The target is a DUF2188 domain-containing protein from Sphingomonas.

Target sequence: MADYKLYCLDRNGRIARRHDIVAEDDAAAVAIGRKIDPAVSCELWSGSRKVALLPAGGEPVLVNPPQPKSA

Starting nanobody sequence: QVQLVESGGGLVQPGGSLRLSCAASGFTFEDFFMTWVRQAPGKGPEWIATIIDEETIDYADSTKGRFTISRDNAKNTLYLQMTSLKPEDTALYYCARPRGSYGTVSALDYRGPGTQVTVSS

Predicted complex (target, then binder):
């Protein structure tokens, strides 16, 4: 389990809401974050690592997305 | 009116240290991401670091380990502590209020006029 922070921003870049997310990995954290405030653009972070942009009403954009693991 | 005013620049020898300040006014400082950017003569702007809160900070590789971004929300002030300064750190340093962390330096809505840092023997 890892700790994530979700910063949901208004159109001017003001942090309108802050959320703490605990999830097993980045994909799980993105799934949770998409549900918290889907009408608002949010940024997902793990400590100092940018994880994803969650646009209002759009698909997540992963920052430096992880490569799929080999079987 | 949003205002950002940098200070603390100057001439410093290689290996030296310098602390930059950015005084903010006209907005709720604590609710915004804050960024330092530098621009050397004849070069494009270079992102240095972004701070959201004390635990959420991202640094450019070129300055990681040498520069420390911090903020004091009670004083509406952003800081950049620079150590182990090199001649290639010579630039105009300015703070900015970005629209999140994913904007480019060319898309910054508000920035200050900058403070000059010169690293020279």
């Amino acid at each position: 389990m890892a700790d994530y922070k979700l910063y949901c921003l208004d159109r001017n870049g003001r942090i309108a809401r802050r959320h703490d997310i605990v999830a097993e990995d980045d994909a799980a954290a993105v799934a949770i974050g998409r549900k918290i405030d889907p009408a608002v653009s949010c940024e997902l972070w793990s400590g100092s690592r940018k994880v994803a942009l969650l646009p209002a009403g759009g698909e997540p954009v992963l920052v430096n997305p992880p490569q799929p693991k080999s079987a | 009116q949003v205002q950002l005013v940098e200070s603390g620049g100057g001439l410093v020898q290689p290996g030296g240290s310098l602390r930059l300040s950015c005084a903010a006014s006209g907005f709720t400082f604590e609710d915004f991401f804050m960024t330092w950017v530098r621009q050397a003569p004849g070069k494009g702007p270079e992102w240095i670091a972004t701070i959201i809160d004390e635990e959420t900070i991202d640094y450019a590789d070129s300055t990681k380990g040498r520069f420390t971004i911090s903020r004091d929300n009670a004083k509406n002030t952003l800081y950049l502590q620079m150590t182990s300064l090199k001649p290639e750190d010579t630039a105009l340093y300015y703070c900015a209020r970005p629209r999140g962390s994913y904007g480019t330096v060319s898309a910054l809505d508000y920035r200050g006029p900058g403070t000059q840092v010169t690293v020279s023997s």

Every structure and binding effect described here is a computational prediction, not a measurement.

## Step 1: T56F

The starting nanobody is the initial baseline. Its T56, in CDR2, hydrogen-bonds to target Y7 and rests against Y7 and W45. Compared with the baseline, T56F produces far looser predicted binding. No reliable bound arrangement emerges. Phenylalanine cannot supply the hydrogen bond, and its rigid ring may crowd the target's aromatic side chains.

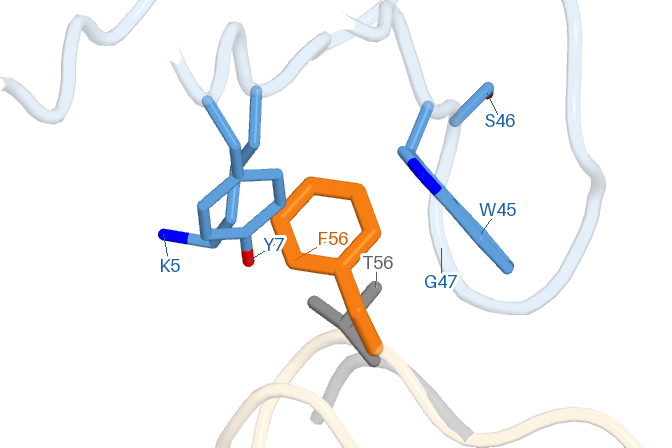
T56F overlaid on the baseline pose near target Y7 and W45, with the old side chain gray, the new one orange and target residues blue. Only one of the repeated predictions is pictured each time, with dashes for its possible hydrogen bonds; only those that persist from model to model count as bonds in the text.

## Step 2: D31Y

In CDR1, binder D31 lies against target R14, forms a salt bridge with it, and makes a backbone-to-backbone hydrogen bond with I15. Carrying D31Y, the binder forms a weaker predicted interaction than the baseline. Tyrosine keeps the packing and backbone bond, but the salt bridge disappears, as does binder E30's backbone hydrogen bond to target R18. Negative charge probably matters beside these arginines.

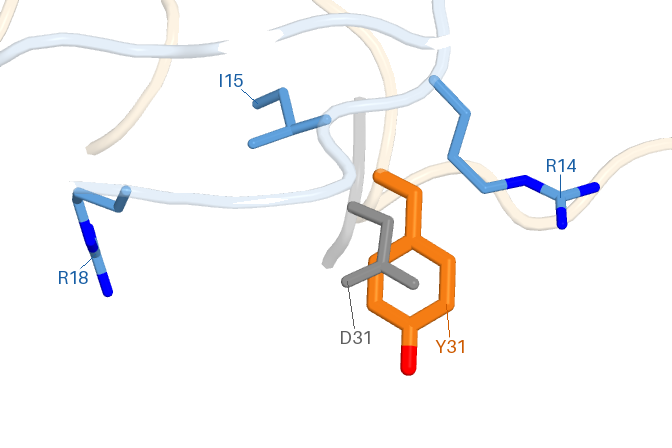
D31Y beside target R14, I15 and R18.

## Step 3: F32D

Binder F32, also in CDR1, covers target loop residues G13 and R14. The model suggests that F32D leaves affinity far lower than before. The variant cannot be placed with confidence. A small, charged aspartate is probably a poor substitute for a flat ring lying against the loop.

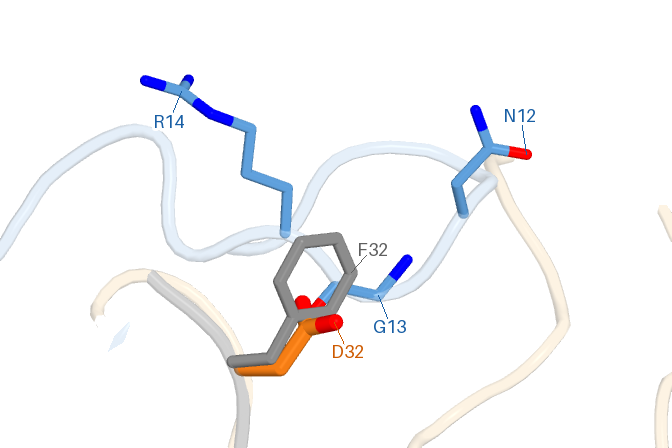
F32D overlaid on the baseline pose near target G13 and R14.

## Step 4: D31N, F32P, T56P

These mutations replace binder D31 and F32, both against target R14, and T56, against target Y7 and W45. Of the baseline and the variant, the better predicted binder is the baseline, by far. No dependable complex is found. Asparagine removes a charge and the prolines may distort their loops, but these effects cannot be separated.

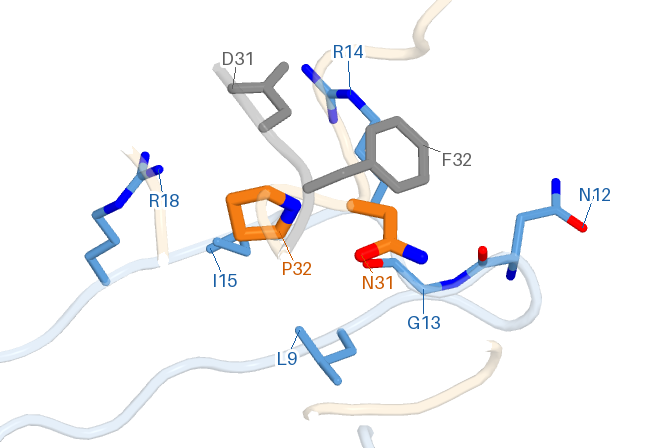
D31N and F32P overlaid on the baseline pose near target G13, R14 and I15.

## Step 5: D31R, F32Y, I57A

The binder's two partners of target R14 change along with CDR2 residue I57, whose backbone hydrogen-bonds to target S48. Together, the mutations produce much looser computed binding than the baseline. The new contacts are uncertain. Repulsion between binder R31 and the target's arginines is plausible, though not tested alone.

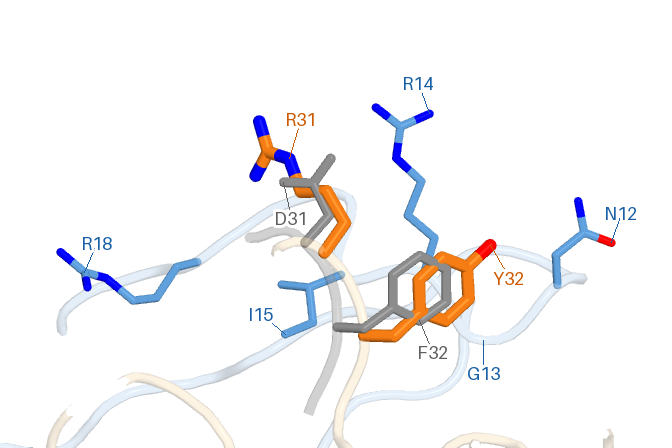
D31R and F32Y near target G13, R14 and R18.

## Step 6: D31L, F33I, T56F

Binder F33, in CDR1, nestles among target Y7, L9, I15 and E43, while D31 and T56 make polar contacts with target R14 and Y7. With all three replaced, the binder forms a far weaker modelled interaction than the baseline. It finds no convincing position. T56F is very damaging alone, so this says little about isoleucine at 33.

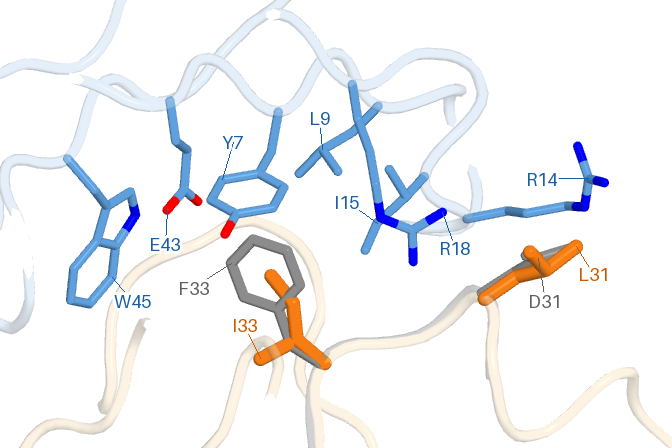
F33I and D31L overlaid on the baseline pose near target Y7, L9, R14 and I15.

## Step 7: S101K

In CDR3, binder S101 hydrogen-bonds to target E43 and K50 through its backbone and to E43 through its hydroxyl, and it touches W45. The model suggests that S101K lowers affinity sharply. The bound geometry is unresolved. Although lysine could pair with E43, it is probably too long for this site and brings positive charge near K50.

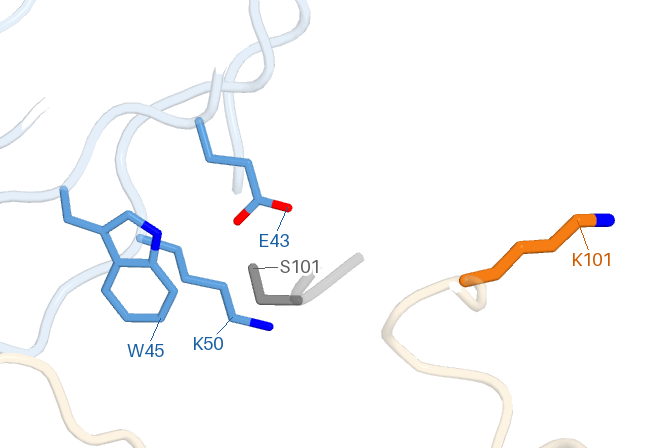
S101K overlaid on the baseline pose near target E43, W45 and K50.

## Step 8: T56H, S101T, Y102E

Binder Y102, in CDR3, lies across target E43, K50, L53 and V63. It changes together with T56 and S101, which hydrogen-bond to target Y7 and E43, respectively. Between baseline and variant, the prediction strongly favors the baseline. No trustworthy structure results. Glutamate gives up the ring and may repel target E43, but either accompanying mutation could also contribute.

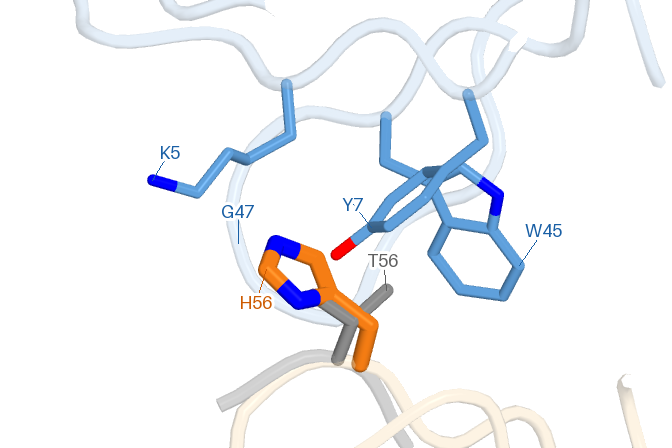
T56H near target Y7, W45 and G47.

## Step 9: D31V, F32Y, T56W

Binder D31 and F32 meet target R14, and T56 meets target Y7 and W45. Replacing them in this way produces far looser predicted binding than the baseline. The binder's placement is doubtful. A lost charge at 31 and a bulky ring at 56 echo earlier single mutations, though neither is isolated here.

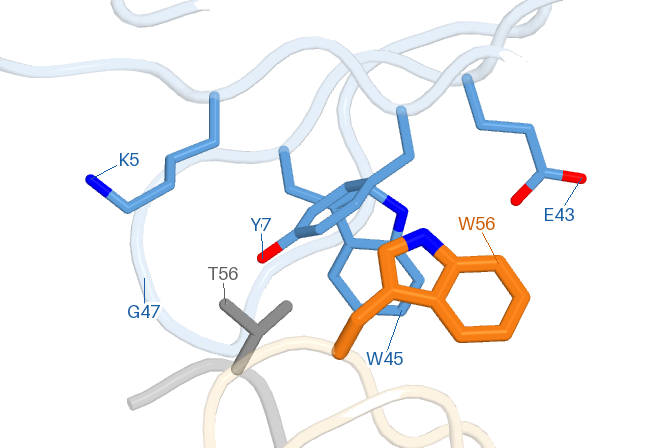
T56W near target Y7, E43 and W45.

## Step 10: F33Y, I52L, Y102Q

Binder I52, in CDR2, sits against target Y7 and W45, while F33 and Y102 cover the patches around target L9 and L53. Carrying these mutations, the binder is expected to interact far more weakly than the baseline. No clear binding mode appears. Reshaping three packing residues at once may spoil the hydrophobic fit.

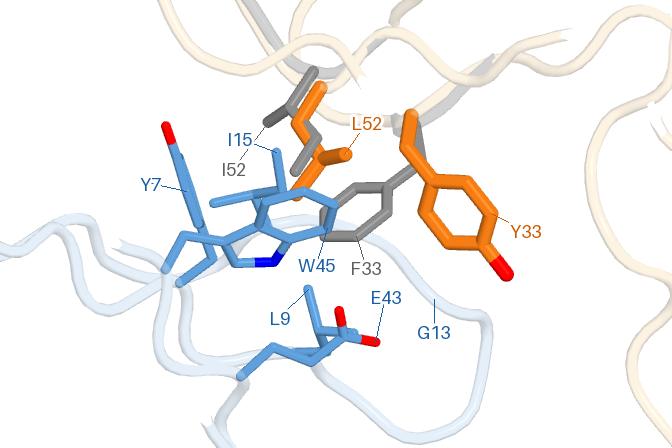
F33Y and I52L overlaid on the baseline pose near target Y7, L9 and W45.

## Step 11: F32W, F33L, I57R

Binder F32 touches target G13 and R14, F33 touches Y7, L9, I15 and E43, and the I57 backbone bonds to S48. The model suggests that the mutations leave affinity lower than before. Binder W32 additionally reaches target N12, R57 keeps the backbone bond, and R99 gains a hydrogen bond to the backbone of target R11. However, L33 retains only target I15, and that lost packing may outweigh the gains.

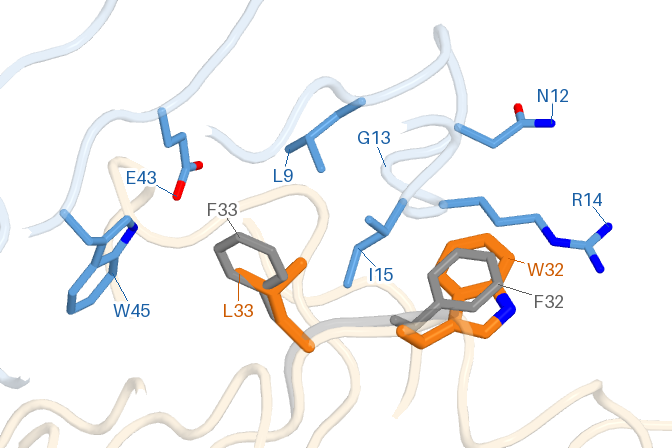
F32W and F33L near target L9, N12, R14 and I15.

## Step 12: D58Y

In CDR2, binder D58 touches target W45 and forms a salt bridge with K50. Of the baseline and the D58Y variant, the baseline is much the better predicted binder. The variant has no well-defined placement. Losing the charge pair and adding a large ring are both plausible causes.

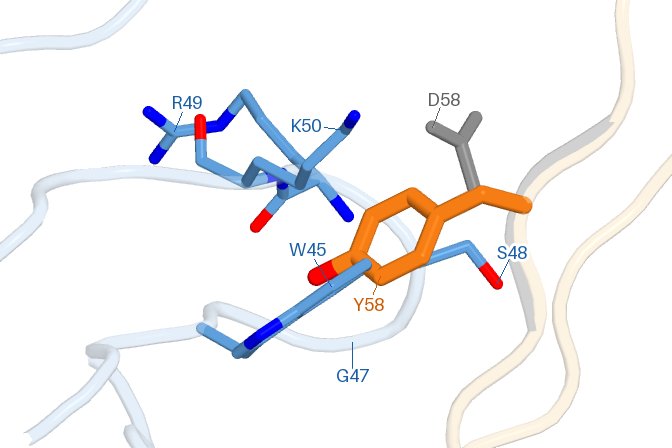
D58Y overlaid on the baseline pose near target W45 and K50.

## Step 13: D58E

The same aspartate, beside target W45 and K50, now gains one methylene group. Compared with the baseline, D58E produces tighter predicted binding. Binder E58 keeps the salt bridge and the W45 contact, and also presses against K50. Its extra reach probably improves the fit while preserving the charge. This variant becomes the baseline.

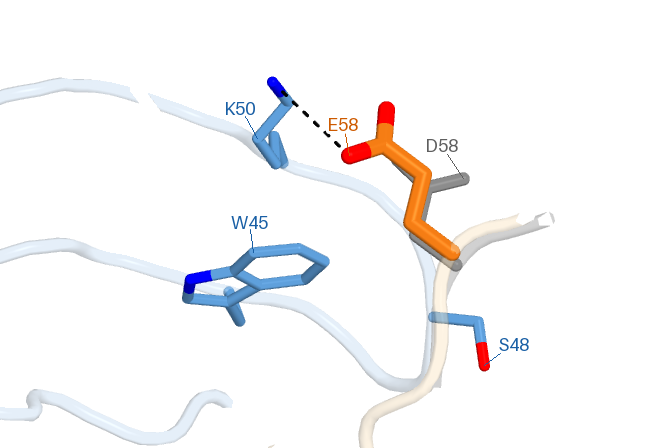
D58E beside target W45, S48 and K50.

## Step 14: F32Y

F32Y adds a hydroxyl to the binder ring covering target G13 and R14. Carrying it, the binder forms a weaker computed interaction than the new baseline. Tyrosine touches the same residues, so the contacts do not explain the decline.

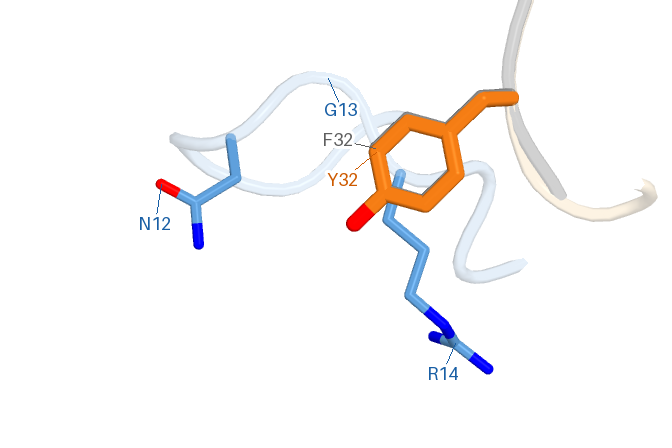
F32Y beside target N12, G13 and R14.

## Step 15: D53E, T56Q, Y102F

Binder D53 and T56, both in CDR2, hydrogen-bond to target Y7, and T56 also rests on Y7 and W45. Binder Y102 covers target E43, K50, L53 and V63. The model suggests that the three mutations leave affinity higher than before.

Both hydrogen bonds to Y7 survive. Binder E53 adds packing against Y7 and a salt bridge with target R18, which binder D31 now pairs with too. Q56 keeps threonine's packing and hydrogen-bonds to the backbone of target G47, while F102 adds target A52. In exchange, the binder loses the E55 salt bridge to target K5, the I57 bond to S48 and the E58 contact with W45. Longer polar side chains probably reach more partners, but no single mutation can be credited. This variant becomes the baseline.

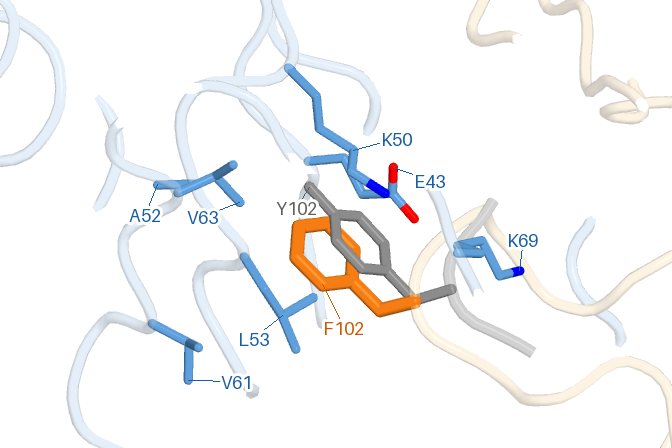
Y102F among target E43, K50, A52, L53 and V63.

## Step 16: E55L, F102I, G103E

Binder E55, in CDR2, touches target G47. In CDR3, F102 covers the patch around target L53, and G103 has no stable partner. Of the two designs, the baseline is predicted to bind far better. Binder I102 makes no lasting contact, L55 only grazes target G47 and S48, and E103 only brushes K50. Binder S101 loses its backbone bonds to target E43 and K50, and R99 loses contact with G13. Removing the ring, the flexible glycine or both may dislodge CDR3.

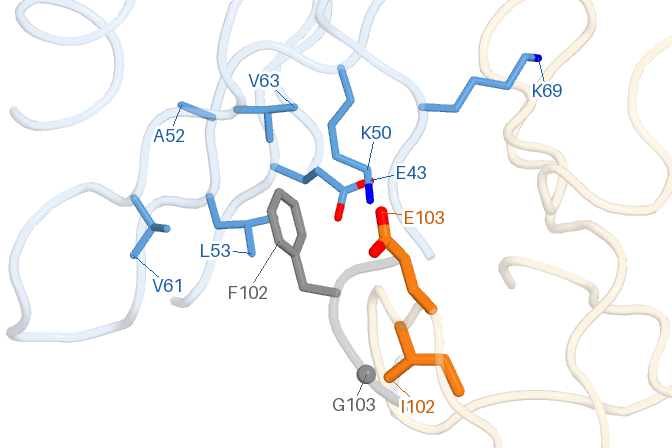
F102I and G103E near target E43, K50, L53 and V63.

## The resulting design

The best design comes from step 15 and carries D53E, T56Q, D58E and Y102F. Its interface is confidently modelled, and its predicted binding is far better than the starting nanobody's.

Final sequence: QVQLVESGGGLVQPGGSLRLSCAASGFTFEDFFMTWVRQAPGKGPEWIATIIEEEQIEYADSTKGRFTISRDNAKNTLYLQMTSLKPEDTALYYCARPRGSFGTVSALDYRGPGTQVTVSS

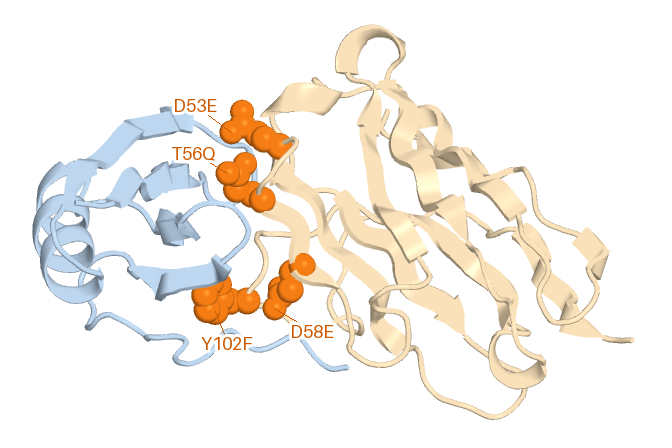
The final complex, with the target pale blue, the binder pale orange and the mutated side chains as orange spheres.

## What the target wants

In binder CDR1, the predictions favor an acid at 31 facing target R14 and R18, phenylalanine at 32 against the target loop and, less certainly, phenylalanine at 33 beside Y7, L9 and I15.

In CDR2, they favor glutamate at 58 for target K50, the only gain isolated by a single mutation. Around target Y7 and W45, the preferred design keeps hydrophobic I52 and places flexible hydrogen-bonding side chains at 53 and 56. In CDR3, it pairs a small serine at 101, bonded to target E43, with an aromatic ring at 102.

The predictions disfavor replacing the acids at 31 or 58 with tyrosine, or placing aspartate or tyrosine at 32, a ring at 56 or lysine at 101. Removing the rings at 33 and 102 also appears costly, although that evidence comes only from combined mutations.